The starting design is a nanobody that sits against a largely helical face of its target, a DUF2383 domain-containing protein from Eubacteriales.

Target: MQLSQKEKMLLEDLKSHEQMFAQKCSEFANQAQDPQLKQIFQNMAQHEQQHVRKIDQSLSQTSGTSGQSQGMTGQKDSMLCHDMLSTEKYLSGAYNTVIFEIQDTSLRQDLNSIQSEKQRQGEEIFRYMQSKGMYTVH

Starting nanobody: QLQLVESGGGLVQAGGSLRLSCTASGSTLNMGWFRQGPGKEREFVAYIARFSGTTYYADSVKGRFTISRDNAKNTLYLQMNSLKSEDTAVYYCAAKVFRLLLGDGVWGKGTRVTVSS

Here is the predicted structure of the unmutated complex.
Amino acid sequence: MQLSQKEKMLLEDLKSHEQMFAQKCSEFANQAQDPQLKQIFQNMAQHEQQHVRKIDQSLSQTSGTSGQSQGMTGQKDSMLCHDMLSTEKYLSGAYNTVIFEIQDTSLRQDLNSIQSEKQRQGEEIFRYMQSKGMYTVH
Amino acid sequence: QLQLVESGGGLVQAGGSLRLSCTASGSTLNMGWFRQGPGKEREFVAYIARFSGTTYYADSVKGRFTISRDNAKNTLYLQMNSLKSEDTAVYYCAAKVFRLLLGDGVWGKGTRVTVSS
């Protein structure tokens, strides 16, 4: 099924956010002090790059992904986790909204799978924070 | 907060050209131009993606308008050629920023373009 111009622009917006998020994951992996957290963020960066490629397949074009990484100031590991969790929550919501605008069932399923992965990544960060006493839940 | 400031609007005769600029106070993701004519709803004009450079245009402006951006200057452009009276509108710059994907984005205050016959 051919994508509408609206659908293409929504997918381009998701793609650009995923590209920026992949860069953020890599930068946070470099900043994290705990090796376990470094590995979590490195794995996330790889998965976000896979999300970009999946969206590119739907856009019916071969476009080179070239994001330029920007350095970030150092932050405590707990602040990195909160920021990443907040970002995952935000992007999960964006996928949910975009899915309702997509006509093609197969594409809806692909976006739904990406959204589910973001929820799993969020749980991984939450469990890490819980194991380190960074997150208080009542 | 990110601010967007449009410039370049004015009065031009039909068939003429104008170039609009929009300077952002900080980094942006995908950007676009919208316009609102007298008594009409705001409508899409053109879009450009930050990383891929992919562009989309409303049918009414294809072949006449060209969107471009200079990321080093945080500036978006709209080259408008072969202007028609129906292009008369307030033109708005809009940008998506990281984690402001849904809904509003950020909008400039607009620049007026008037095309006389």

Residues are numbered sequentially along each chain, not by an antibody scheme. Binder N30, Y47, S52 and T54 form hydrogen bonds around the target's acidic E12 and D13. Binder Y56 rests against target Q5, K8 and M9, while binder L29 and F98 cover target H17 and M20, and binder L102 reaches target A94. All structures and effects on binding described here are computed estimates, untested by experiment.

## Mutant 1: Y56V/R99G

Y56V/R99G outperforms the starting design in silico and becomes the current lead. Valine keeps the tyrosine's contacts with target Q5, K8 and M9. Glycine gives up a salt bridge to target D83 but removes a positive charge near target K24, and binder K96 gains a salt bridge to target D13. Better charge pairing may explain the result, though neither mutation is tested alone.

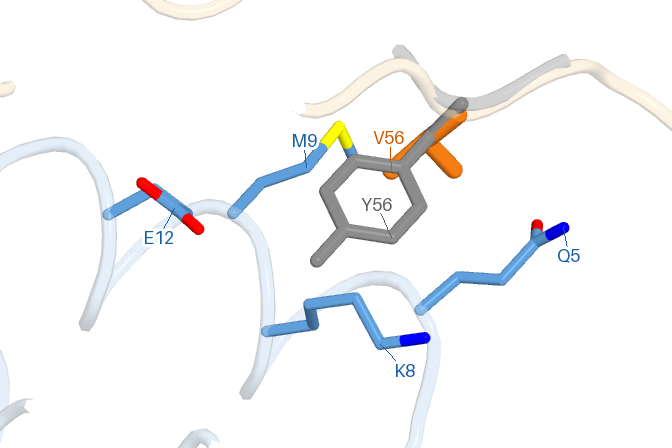
Y56V beside target Q5, K8, M9 and E12, with the old side chain gray, the new one orange and target residues blue. These views use one predicted model apiece and draw its polar contacts as dashes; only those that persist from model to model count as bonds in the text.

## Mutant 2: F98W/L101G

F98W/L101G is a large predicted loss. Tryptophan still covers target H17 and M20 but trades F21 and T87 for Y90. Glycine loses the leucine's contact with target Y90, and its backbone bonds to D13. An oversized ring or a floppier loop could be responsible.

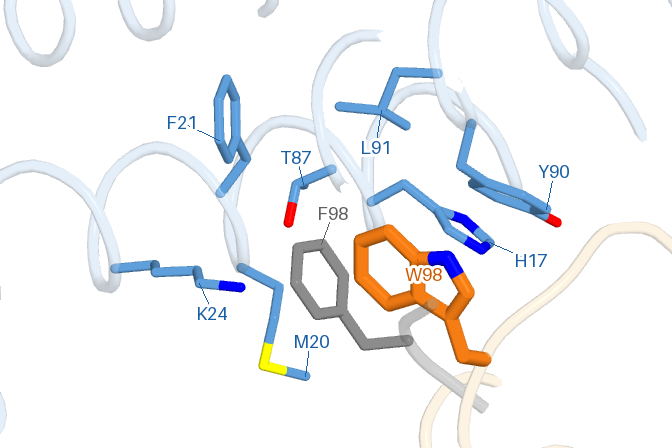
F98W among target H17, M20, F21, T87 and Y90.

## Mutant 3: A49M/T54S/F98S

With A49M/T54S/F98S, the nanobody is far less likely to bind, by the model. It cannot be placed reliably, so its new contacts are unknown. In the current lead, binder T54 bonds to target E12 and Q61, A49 grazes target E12, and F98 covers a patch around target M20 that serine is probably too small to fill.

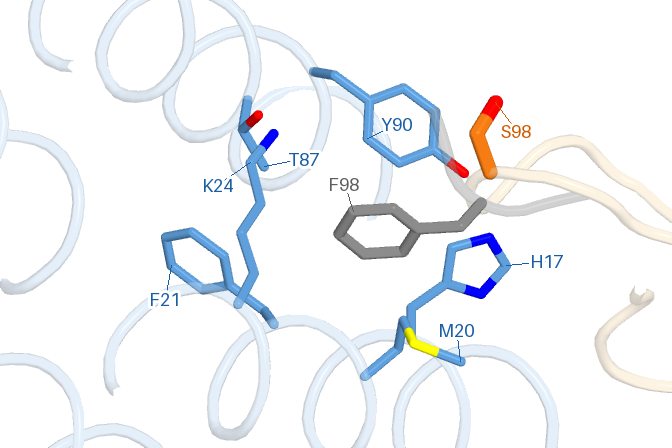
F98S laid onto the current lead's pose, near target H17, M20, F21 and T87.

## Mutant 4: R50K/V56Y/G105Y

R50K/V56Y/G105Y is predicted to be helpful, and all three mutations carry forward. The restored Y56 meets target Q5, K8 and M9, as valine does, while binder K50 and Y105 only brush the surface. Binder F98 and the G99 backbone now engage target Y90, although T54 loses its bond to target E12. These scattered shifts single out no one mutation.

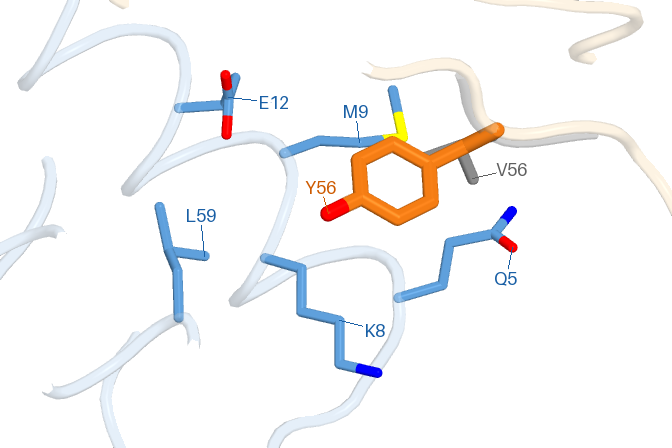
V56Y next to target Q5, K8 and M9.

## Mutant 5: F51L/L102P

The F51L/L102P mutant is predicted to bind much more weakly. Binder L102 spans target D13, L14, H17, A94, T97 and V98, whereas proline reaches only A94 and V98. At binder position 51, leucine keeps target Q19 but loses S16 and S66. Both mutations shrink the covered surface, a plausible cause.

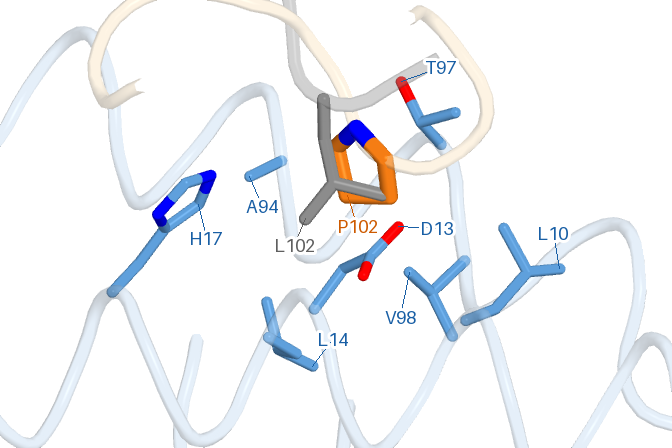
L102P facing target D13, L14, H17, A94 and V98.

## Mutant 6: L101P/G103A

L101P/G103A brings a predicted gain and joins the current lead. The contacts do not explain it: binder position 101 has no lasting target contact before or after, and 103 only skims target T97. Adding proline and replacing glycine both restrict a backbone, so the pair may steady the loop around binder L102.

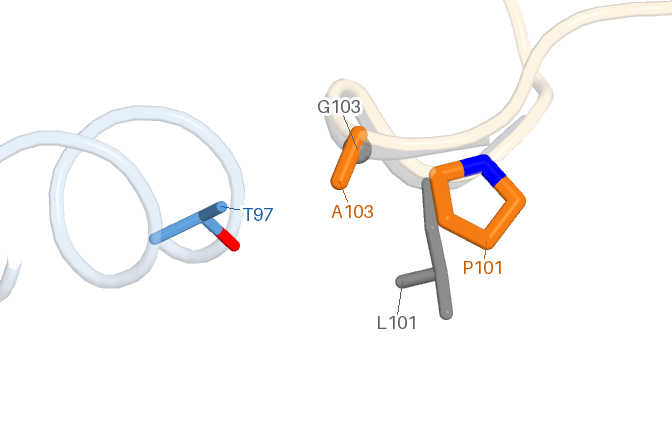
L101P and G103A, shown with target T97.

## Mutant 7: L29D/L100N

L29D/L100N underperforms badly in silico, and no dependable bound arrangement emerges. In the current lead, L29 lies against target H17 and M20, and the L100 backbone bonds to target Y90. Burying a charged aspartate beside methionine is probably costly, though the asparagine may contribute.

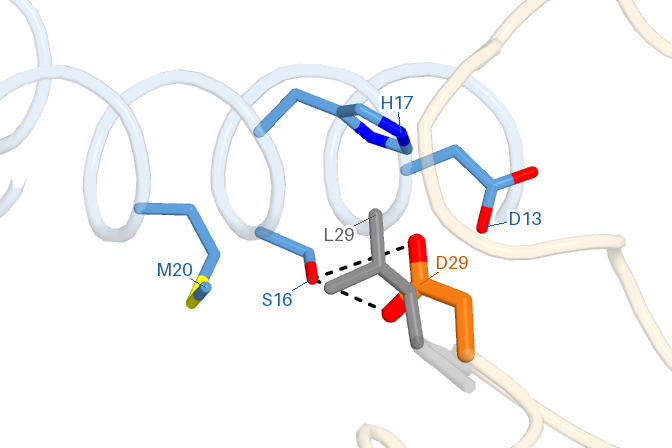
L29D near target S16, H17 and M20.

## Mutant 8: K96R/L102P

K96R/L102P is predicted to be very harmful. Arginine preserves the salt bridge to target D13, but proline leaves target D13, L14 and H17 to sit by Y90, G93 and A94. Binder N30 and Y47 also lose hydrogen bonds. This second setback involving L102P casts suspicion on the proline without isolating it.

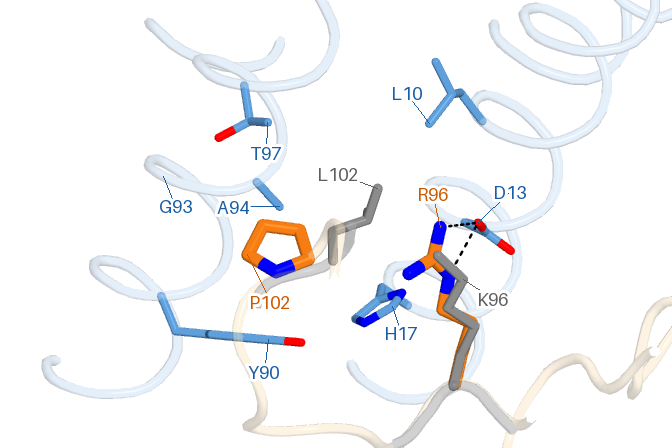
K96R and L102P with target D13, H17, Y90, G93 and A94.

## Mutant 9: T54I/L102V

Predicted binding is about the same with T54I/L102V, so the current lead stays. Isoleucine exchanges a hydrogen bond to target Q61 for contact with E12. Valine loses target L14 and V98 but still links D13 and H17 to A94, which may be enough.

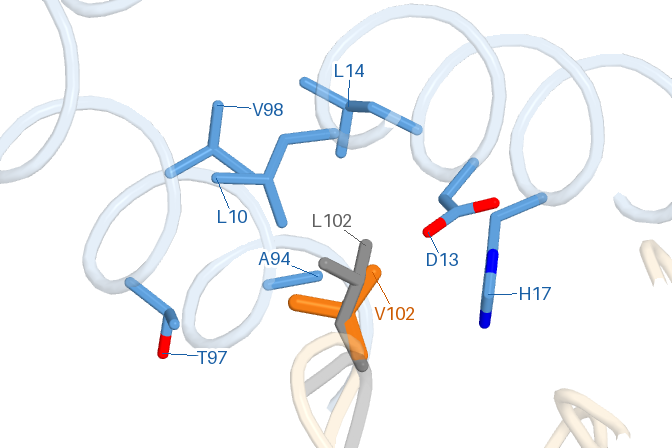
L102V amid target D13, H17, A94 and T97.

## Mutant 10: S52W/G99L

S52W/G99L is predicted to be harmless but offers no advantage, and is not kept. Tryptophan gives up the serine's hydrogen bond to target E12 and spreads over a patch including target K15, S16 and Q19. Leucine retains the backbone bond to target Y90 and leans against that residue. The added surface may merely offset contacts lost elsewhere.

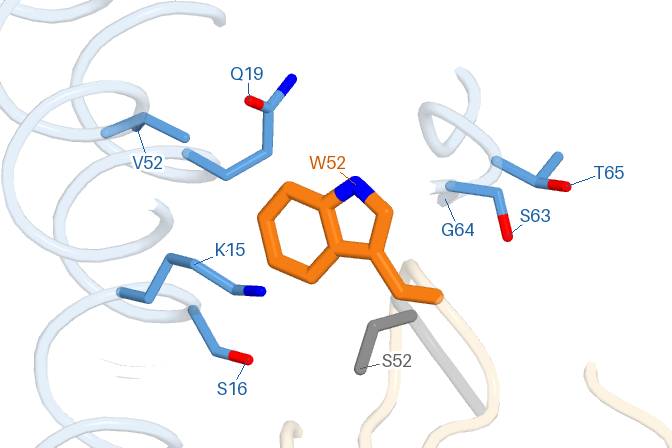
S52W alongside target K15, S16, Q19 and S63.

## Mutant 11: N30R/Y105W

A large predicted loss follows from N30R/Y105W. Binder N30 hydrogen-bonds to target D13, S16 and the E12 backbone. The longer arginine instead reaches target M9 and forms a salt bridge with D13, while binder Y47 loses its hydrogen bonds to both. Since binder position 105 hardly meets the target either way, the disrupted polar network is the likelier cause.

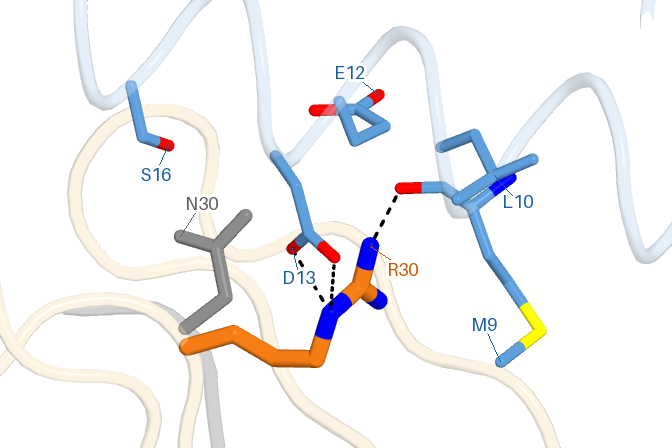
N30R by target M9, E12, D13 and S16.

## Mutant 12: K96Q/G99R

By the model, K96Q/G99R makes binding much less likely. Arginine recovers its salt bridge to target D83, but glutamine cannot keep the one to D13, and binder N30 and Y47 shed hydrogen bonds. This suggests that pairing with target D83 does not compensate for disturbing the region around D13.

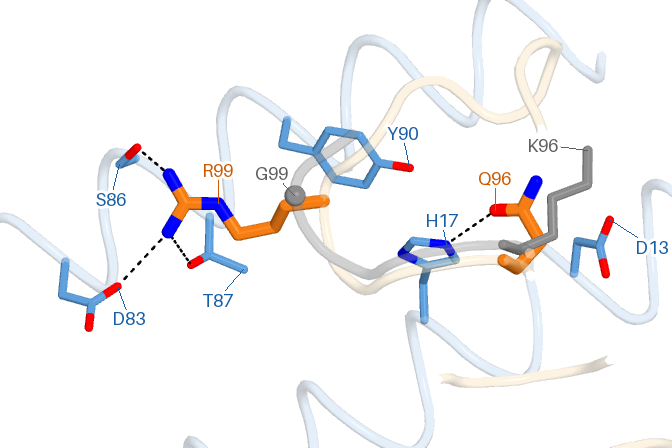
K96Q and G99R with target D13, H17, D83, S86 and Y90.

## Mutant 13: L29F/Y56R

L29F/Y56R is predicted to bind more weakly than the current lead. Phenylalanine keeps target H17 and M20 and adds S16. Arginine loses target Q5 and M9 and brings its positive charge close to K8, so repulsion and poorer coverage may both matter.

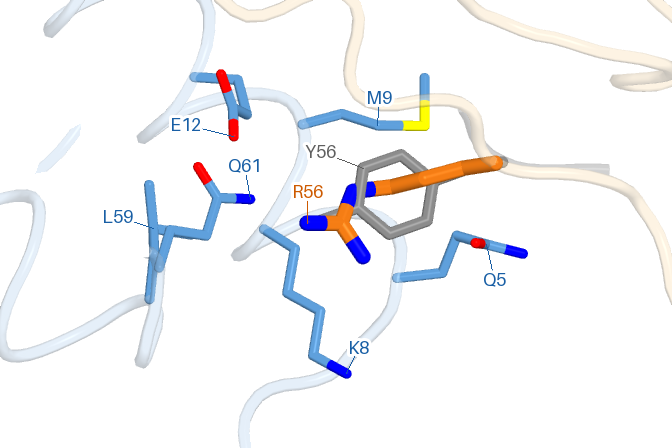
Y56R beside target Q5, K8 and M9.

## Mutant 14: Y47M/G99V

The Y47M/G99V pair underperforms in silico. Methionine still touches target M9 and E12 but lacks the tyrosine's hydroxyl, and the hydrogen bonds to target D13 and the M9 backbone disappear. Binder position 99 also loses its backbone bond to target Y90, so either mutation could contribute.

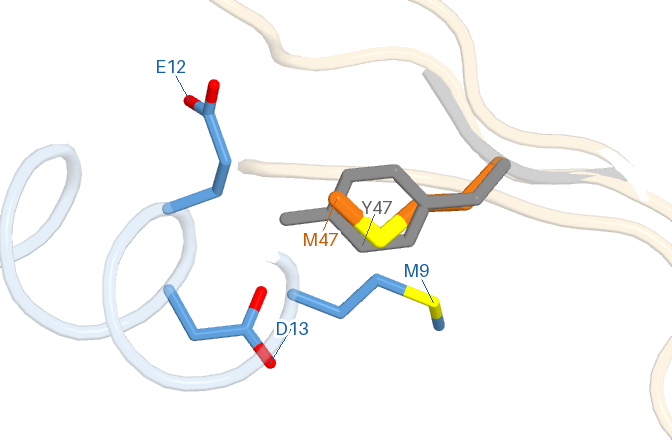
Y47M against target M9, E12 and D13.

## Mutant 15: L29H/Y56W/Y105F

Together, L29H/Y56W/Y105F are predicted to be strongly harmful. Histidine retains target H17 and M20 and bonds to S16, while binder F105 makes no consistent contact. Tryptophan leaves target Q5, K8 and M9 for E12, and binder Y47 loses its bond to the target M9 backbone. The larger ring may fit this site poorly.

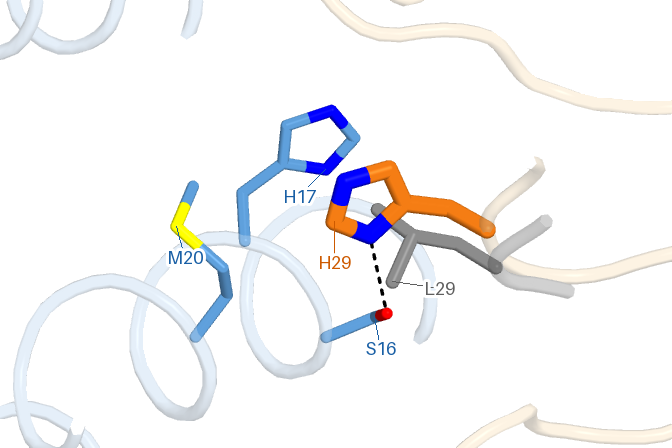
L29H next to target S16, H17 and M20.

## Mutant 16: Y56Q/F98S

Y56Q/F98S is predicted to bind far more weakly. Two aromatic rings give way to smaller polar groups: glutamine only grazes the patch around target K8 and M9, and serine scarcely reaches target H17, M20 or Y90. Lost packing at either or both sites is the probable explanation.

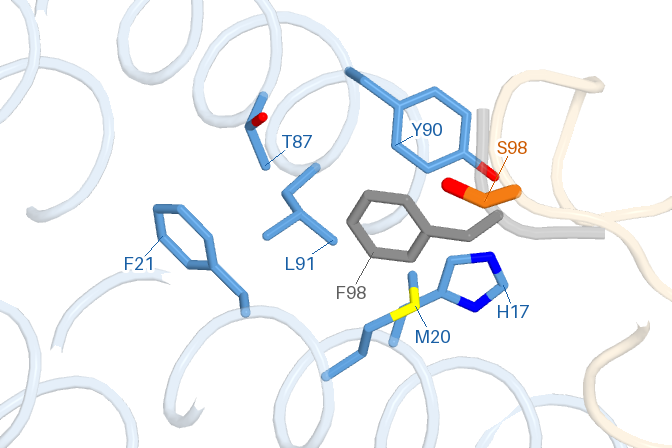
F98S among target H17, M20, T87 and Y90.

## Mutant 17: S52K/L102I

S52K/L102I roughly ties with the current lead in silico and is not carried forward. Lysine loses the hydrogen bond to target E12 and lightly touches target residues 62 to 65. Isoleucine keeps all the leucine's partners and adds target T97, suggesting that either branched side chain suits this site.

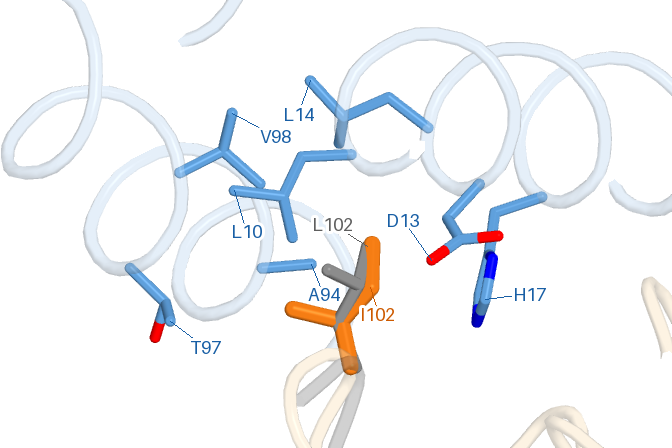
L102I facing target D13, L14, H17, A94, T97 and V98.

## The resulting design and what the target favors

Mutant 6 is the best design overall, with a confidently modeled interface, and it far outperforms the start in silico. It carries R50K/R99G/L101P/G103A/G105Y, with position 56 back at tyrosine.

Final nanobody: QLQLVESGGGLVQAGGSLRLSCTASGSTLNMGWFRQGPGKEREFVAYIAKFSGTTYYADSVKGRFTISRDNAKNTLYLQMNSLKSEDTAVYYCAAKVFGLPLADYVWGKGTRVTVSS

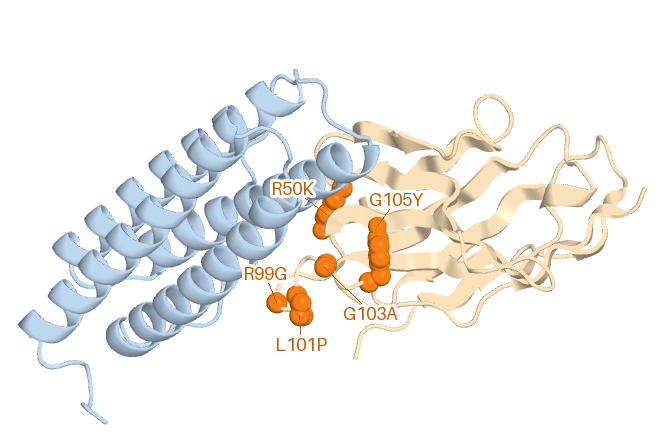
The final complex, with the target pale blue, the binder pale orange and side chains that differ from the start as orange spheres.

Because the mutations come in groups, preferences at single positions are inferences. The predictions favor a polar center in which binder N30 and Y47 supply hydrogen bonds around target D13 and K96 supplies a positive charge. Around it they favor hydrophobic coverage: leucine at binder position 29 and phenylalanine at 98 over target H17 and M20, tyrosine or perhaps valine at 56 beside target M9, and leucine, isoleucine or valine at 102 linking target H17 to A94. They also favor P101 with A103, possibly for loop stiffness, and accept glycine or leucine at 99. Binder positions 52 and 54 appear tolerant.

The predictions disfavor mutants with proline at binder position 102, serine or tryptophan at 98, aspartate or histidine at 29, arginine at 30, or arginine, glutamine or tryptophan at 56. They also argue against gaining a new salt bridge at the expense of the hydrogen bonds around target D13.